# Side-chain replacements in a nanobody against MJ0717

Target, the uncharacterized Methanocaldococcus jannaschii protein MJ0717: MIFNEYEEFCKKMDECIEKYKGKFGCIVTFNGFVREYDLKDGEKVPSKGMKIDEDILEKLKLVIEEAKNKFDVIDILFYHNTGFLSIGERIASIAVFARHRKEGFEALEYIINEMKKYH

Starting nanobody (VHH): EVQLVESGGGLVQPGGSLTLSCAASGFTRSRIIRAWYRQAPGKKRELVAGITSDGSTIYMDSVKGRFTISRDNAKNSVYLQMNSLRAEDTAVYYCAAMEFDPTTLDDIANYWGQGTLVTVSS

Predicted complex (target, then binder):
């Protein structure tokens, strides 16, 4: 499930923890934020923020569906911000509900790598 | 009421080609994600290919380079061109659609067609 409001992602986390009670052994999460610097030719430069098009949300919904097919995970919750993001703002939050940590880590890494293609 | 109708399934020899079509009607939103899933006997339904409203595509690894998803927005249709077919591609193929509103982002609906059988056999 994908979210553009962080509060709705958090509410759904609480709901899914109860819904899947006893079924998951771990929740693996990622939280990305805008750094104060970018890398340009291997060098740090001051960040001017980050522009994220709304189109990312449709692409990420497909990434979630593919990850559920590739990895034996229970569910995936995915928040992504859009518009212009200032330094320190949250870019994304991802939660993978998994029976065991190995598939949780593998799914999360896959999702992050696919997400970054649209940044 | 959203309706999805698949066509183009059938029997084909290994190495052959087939084009699946899915005509849709009844969408109330402008942003529609379209996809093809398949289900072989005794297996889970799996995503084959997906396409966003702006034309971005994704494919399962086993079909990359062999299958192509495309859409015709004027006809509300999505297509799956399947080339170099293999026995393991034998399945019932389902088209799927998700109406997408970036302001609410609720998973409002997954709509499914009834499926079309593809058999790859000598």
């Amino acid at each position: 499930m994908i979210f553009n409001e962080y509060e709705e992602f958090c509410k759904k986390m609480d709901e899914c923890i109860e819904k899947y009670k006893g079924k998951f052994g771990c929740i693996v999460t990622f939280n990305g934020f805008v750094r104060e610097y970018d890398l340009k030719d291997g060098e740090k430069v001051p960040s001017k923020g980050m522009k994220i098009d709304e189109d990312i949300l449709e692409k990420l919904k497909l990434v979630i569906e593919e990850a559920k097919n590739k990895f034996d995970v229970i569910d995936i919750l995915f928040y992504h911000n859009t518009g212009f993001l200032s330094i320190g703002e949250r870019i994304a939050s991802i939660a993978v509900f998994a029976r065991h940590r190995k598939e949780g880590f593998e799914a999360l890494e896959y999702i992050i790598n696919e997400m970054k293609k649209y940044h | 009421e959203v309706q999805l109708v698949e066509s183009g399934g059938g029997l084909v020899q290994p190495g052959g080609s087939l084009t699946l079509s899915c005509a849709a009607s009844g969408f109330t939103r402008s942003r529609i994600i379209r996809a093809w899933y398949r289900q072989a006997p005794g297996k889970k339904r799996e995503l084959v290919a997906g396409i966003t409203s702006d034309g971005s595509t994704i494919y399962m690894d086993s079909v990359k380079g062999r299958f192509t998803i495309s859409r015709d927005n004027a006809k509300n249709s999505v297509y799956l061109q399947m080339n170099s077919l293999r026995a393991e591609d034998t399945a019932v193929y389902y088209c799927a659609a998700m109406e997408f509103d970036p302001t609410t982002l609720d998973d409002i609906a997954n709509y499914w067609g009834q499926g079309t059988l593809v058999t790859v056999s000598s």

The site centers on a helical stretch of the target where acidic E54, D55, E58, E65 and E66 alternate with basic K59 and K61 and nonpolar L57 and L62. All three binder CDRs contact it, as do framework residues Y37, L47 and D61. Numbering is sequential along each chain. All structures and outcomes here are computed, and none is measured.

## Trial 1: S56Y and P102Y

Binder S56 in CDR2 rests against target K59, and P102 in CDR3 against target E54. Tyrosines at both positions are expected to leave affinity about the same. Y56 adds a hydrogen bond to target Y118 and Y102 reaches target N4 and L57, but packing lost elsewhere may offset this. The starting design is retained.

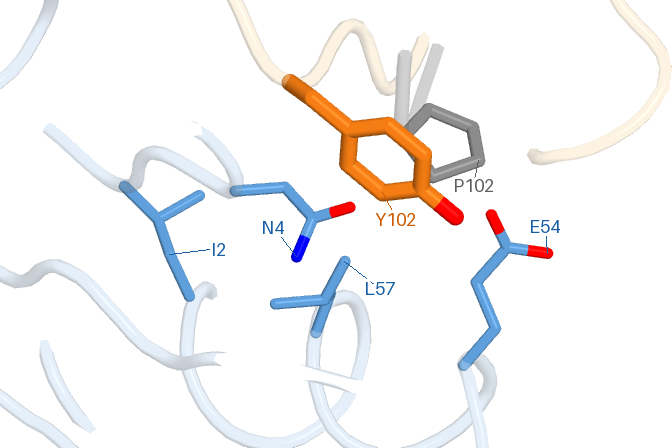
P102Y near target N4, E54 and L57, poses overlaid, with the old side chain gray, the new one orange and target residues blue. Only one of the repeated predictions is pictured each time, with dashes for its possible hydrogen bonds; the text goes by what most predictions agree on, which may be fewer bonds.

## Trial 2: T52H and Y59N

In binder CDR2, T52 lies against target E58 and K59, while Y59 grazes target E66. The pair is predicted to weaken binding greatly. No reliable pose emerges. Histidine may crowd the helix, though either replacement could be responsible.

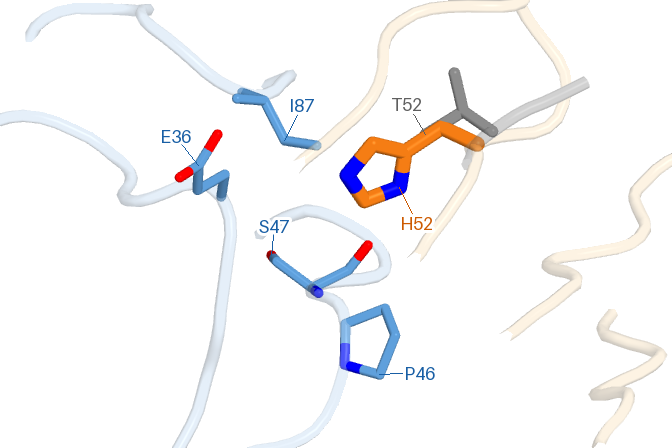
T52H with target E36, P46, S47 and I87, poses overlaid.

## Trial 3: D107Y

Binder D107 in CDR3 only brushes target M1. With D107Y in place, the target is engaged about as well in the model as by the best design so far. Y107 covers target L57, E58 and K61, but binder F100 loses the first two, suggesting that one ring merely displaces another. The replacement is set aside.

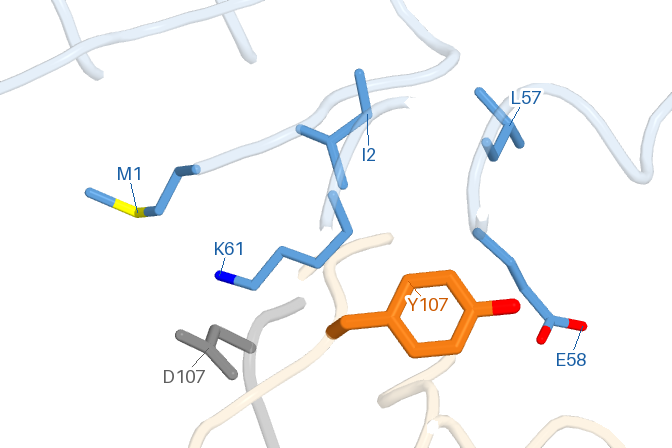
D107Y with target M1, L57, E58 and K61.

## Trial 4: R31K

Binder R31 in CDR1 forms a salt bridge with target E54 and touches target E58. The R31K variant is predicted to be on par with the best design so far and is not kept. Lysine pairs with target D55 instead, so either cation appears to suit this acidic patch.

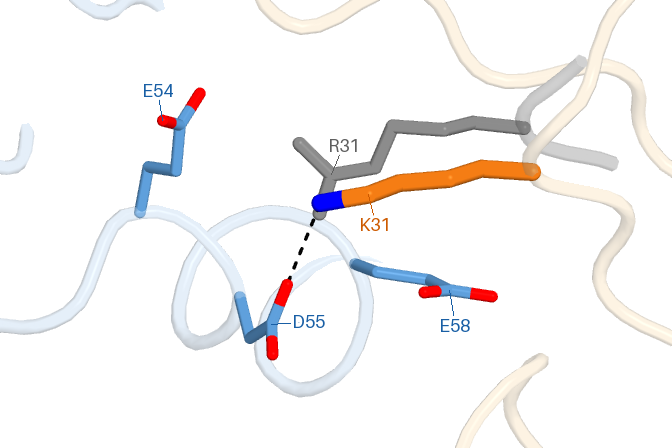
R31K with target E54, D55 and E58.

## Trial 5: G50V and P102K

Binder G50 in CDR2 scarcely reaches target L62, and P102 contacts target E54. These replacements are expected to lower affinity sharply. The pose becomes uncertain. Valine may not fit where glycine sits, but its effect cannot be separated from the lysine's.

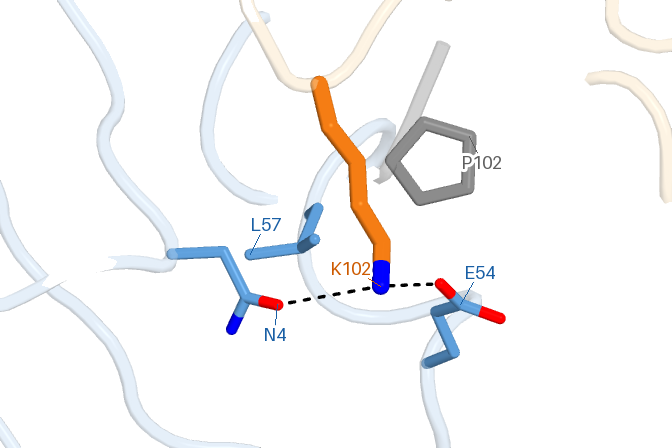
P102K with target N4, E54 and L57.

## Trial 6: T52N

Binder T52, which meets target E58 and K59, is now replaced alone. T52N is predicted to weaken binding. Asparagine keeps both contacts, while binder S56 loses target K59. The compact, branched threonine probably fits here better than a more polar amide.

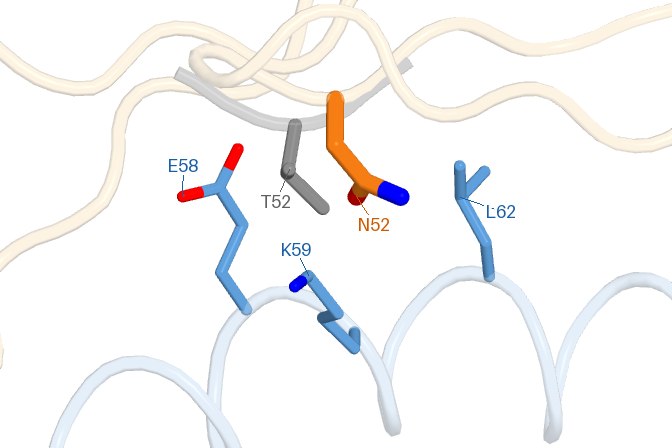
T52N with target E58, K59 and L62.

## Trial 7: F100L and D107Y

Binder F100 in CDR3 covers target L57, E58 and K61, whereas D107 hardly touches target M1. With both replacements in place, modelled engagement improves, and this becomes the best design so far. L100 makes no steady contact, and Y107 takes over the patch. Since D107Y alone is neutral, shrinking residue 100 plausibly relieves competition between two rings for one surface.

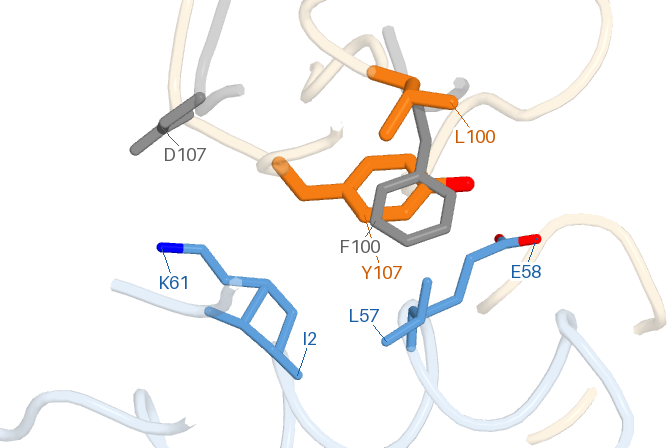
F100L and D107Y with target I2, L57, E58 and K61, poses overlaid.

## Trial 8: D54S and I58Y

In binder CDR2, D54 pairs with target K59 but lies near the like-charged target D55, and I58 contacts target L62 and E66. The variant is predicted to match the best design so far and is not adopted. S54 hydrogen-bonds to target D55, and Y58 to target E66 and Y110. These gains may only repay the lost salt bridge.

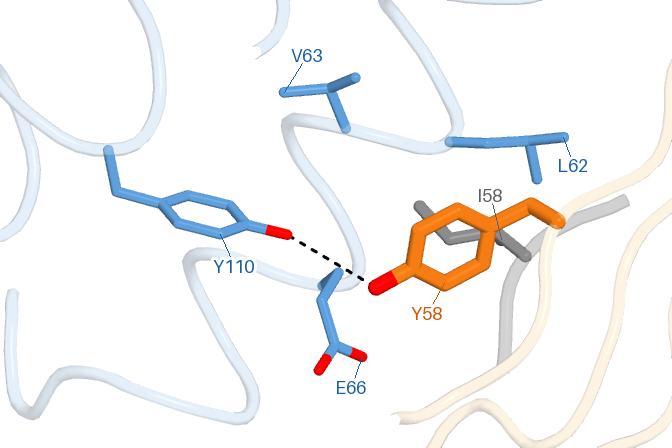
I58Y with target L62, V63, E66 and Y110.

## Trial 9: I51Y and Y107W

Binder I51 in CDR2 skims target L62, and Y107 lies across target L57, E58 and K61. The replacements are expected to leave affinity intact and are not kept. The pose changes, however, placing W107 against target K40, V45 and K48, so the tie says little about fit at the original site.

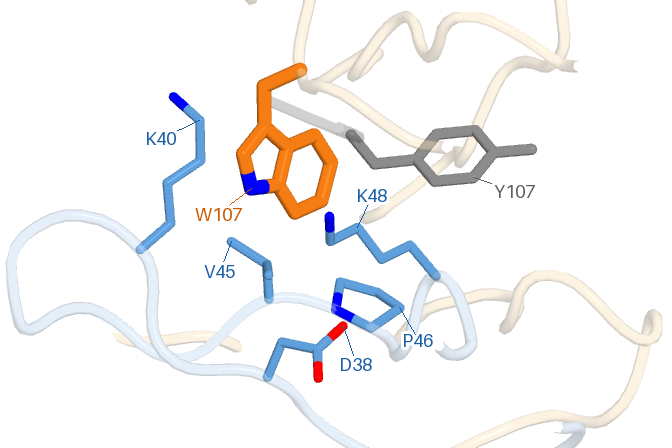
Y107W with target K40, V45 and K48, poses overlaid.

## Trial 10: L105G and D106Y

In binder CDR3, L105 touches target N4, and D106 hydrogen-bonds to the backbone of target I2. The pair is predicted to leave binding essentially unchanged and is set aside. G105 forms a backbone hydrogen bond with target N4 and Y106 rests on target F3, apparently an even exchange.

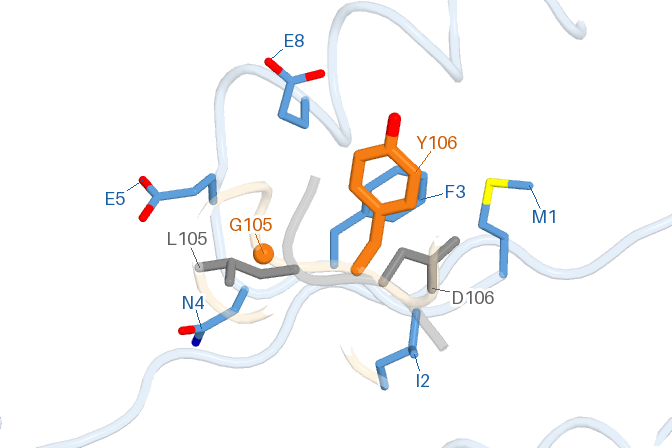
L105G and D106Y with target I2, F3 and N4.

## Trial 11: R31Y and D106Q

Binder R31 pairs with target E54, and D106 bonds to the target I2 backbone. With both replaced, modelled engagement is worse than for the best design so far. Y31 only grazes target E58, Q106 meets target F3, and binder Y107 loses target L57 and E58. The missing salt bridge is a plausible but unisolated cause.

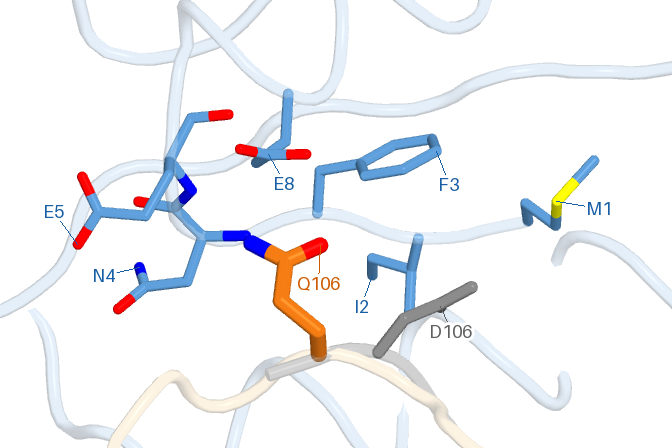
D106Q with target M1, I2 and F3.

## Trial 12: I33R and S56D

Binder I33 in CDR1 nestles among target E58, K61 and L62, while S56 touches target K59. The variant is predicted to bind far more loosely than the best design so far. It has no dependable pose. A long, charged arginine may be unable to reproduce the isoleucine's nonpolar packing, and the aspartate could also contribute.

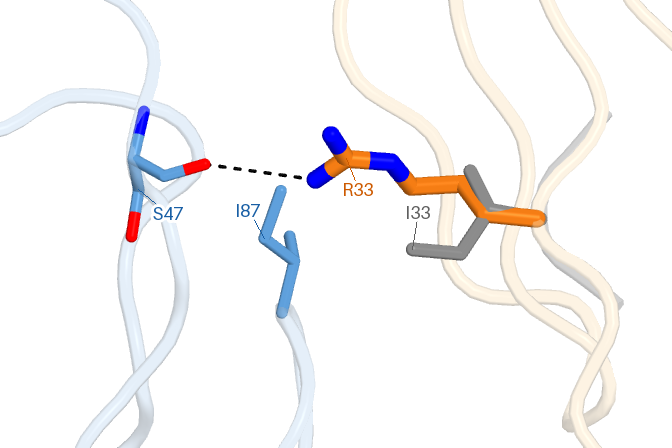
I33R with target S47 and I87, poses overlaid.

## Trial 13: I33V and T52K

Binder I33 and T52 together cover target E58, K59, K61 and L62. Replacing both is expected to lower affinity greatly. The binder cannot be placed with confidence. Valine may underfill one position, or lysine overfill the other.

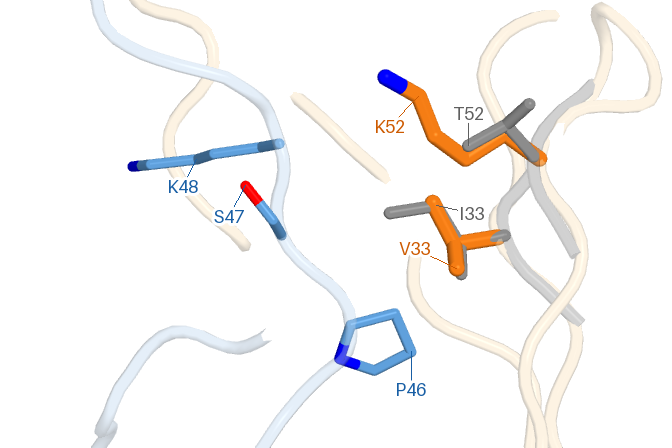
I33V and T52K with target P46, S47 and K48, poses overlaid.

## Trial 14: I33N and D106W

Binder I33 contacts target E58, K61 and L62, and D106 bonds to the target I2 backbone. The pair is predicted to weaken binding severely. The pose is again unresolved. Polar asparagine may be a poor partner for target L62, although the bulky tryptophan could also be responsible.

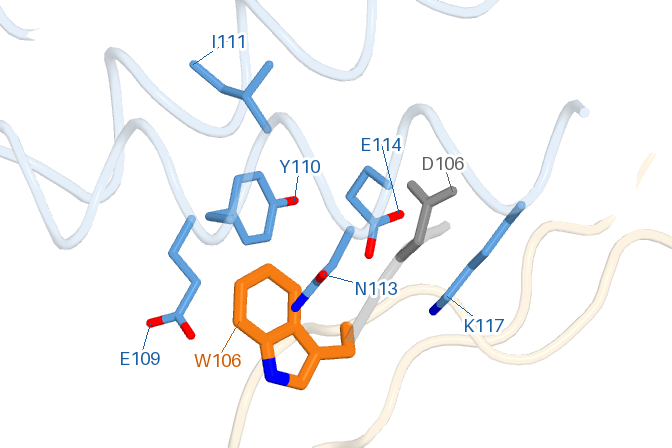
D106W with target Y110, E114 and K117, poses overlaid.

## Trial 15: R31H and Y107W

Binder R31 bridges to target E54, and Y107 covers target L57, E58 and K61. With these replacements, the target is predicted to be engaged less well than by the best design so far. W107 keeps the patch and adds target I2, while H31 hydrogen-bonds to target E58. Histidine is mostly neutral, so lost charge may again be the cost.

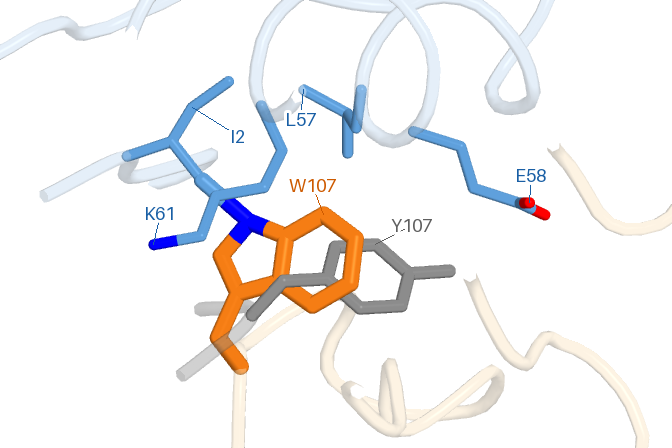
Y107W with target I2, L57, E58 and K61.

## Trial 16: S56E and D106F

Binder S56 adjoins target K59, and D106 bonds to the target I2 backbone. Computed binding for the variant is much looser than for the best design so far. Without a trustworthy pose, contacts cannot explain the loss.

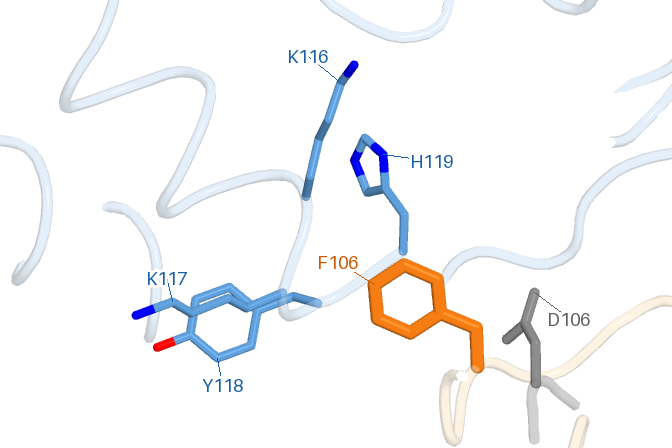
D106F with target K116, K117, Y118 and H119, poses overlaid.

## Trial 17: I108D

Binder I108 in CDR3 has no steady target contact. I108D is expected to raise affinity and is carried forward. The aspartate forms a salt bridge with target K61. As the only replacement, it accounts for the gain, probably by pairing the charge of a lysine that binder Y107 already lies against.

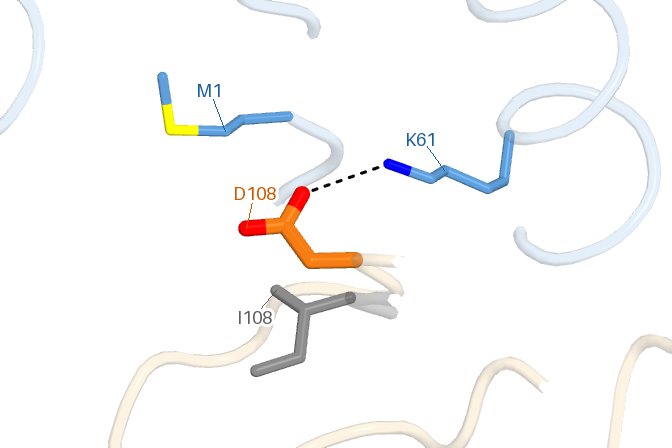
I108D with target M1 and K61.

## Trial 18: I58R and D106Y

Binder I58 now touches target L62, and D106 target M1. The pair is predicted to strengthen binding and is kept. R58 runs along target L62 and V63, forms salt bridges with target E66 and E114, and hydrogen-bonds to target Y118. Y106 lies on target M1 and F3. Arginine's aliphatic stem and charged tip seem suited to this mixed surface, but the credit belongs to the pair.

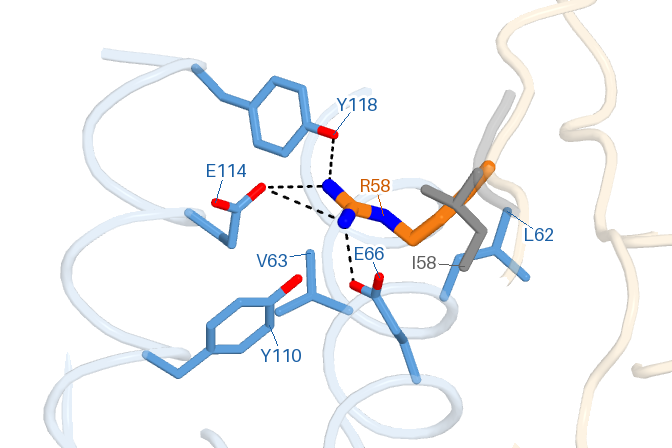
I58R with target L62, V63, E66, E114 and Y118.

## The resulting design and what the target favors

The overall best design carries I58R, F100L, D106Y, D107Y and I108D. It is predicted to bind far better than the start, with a confidently modelled interface.

Final sequence: EVQLVESGGGLVQPGGSLTLSCAASGFTRSRIIRAWYRQAPGKKRELVAGITSDGSTRYMDSVKGRFTISRDNAKNSVYLQMNSLRAEDTAVYYCAAMELDPTTLYYDANYWGQGTLVTVSS

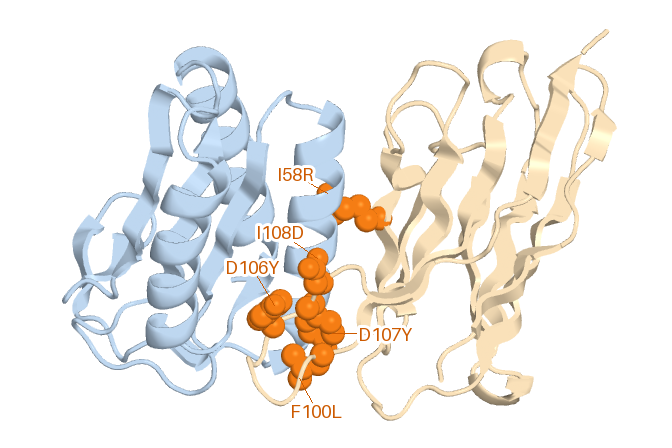
The final complex, with the target pale blue, the binder pale orange and side chains that differ from the start as orange spheres.

The predictions favor compact binder residues against the target helix, namely I33 and T52, supported by hydrogen bonds from S53 and Y37 to target E58 and E65. Around this core they favor complementary charges: a cation at binder position 31 for target E54 or D55, and aspartate at 108 for target K61. Arginine at binder position 58, facing target E66 and E114, is favored together with tyrosine at 106 on the target's N-terminus. The target patch of L57, E58 and K61 appears to need just one aromatic ring, best supplied by binder Y107 with leucine at 100.

The predictions argue against larger polar residues at binder position 52. On evidence from paired replacements only, they also disfavor changing I33, neutralizing position 31, placing an acid at 56, and combining G50V with P102K. New contacts bring little predicted benefit when they displace existing ones.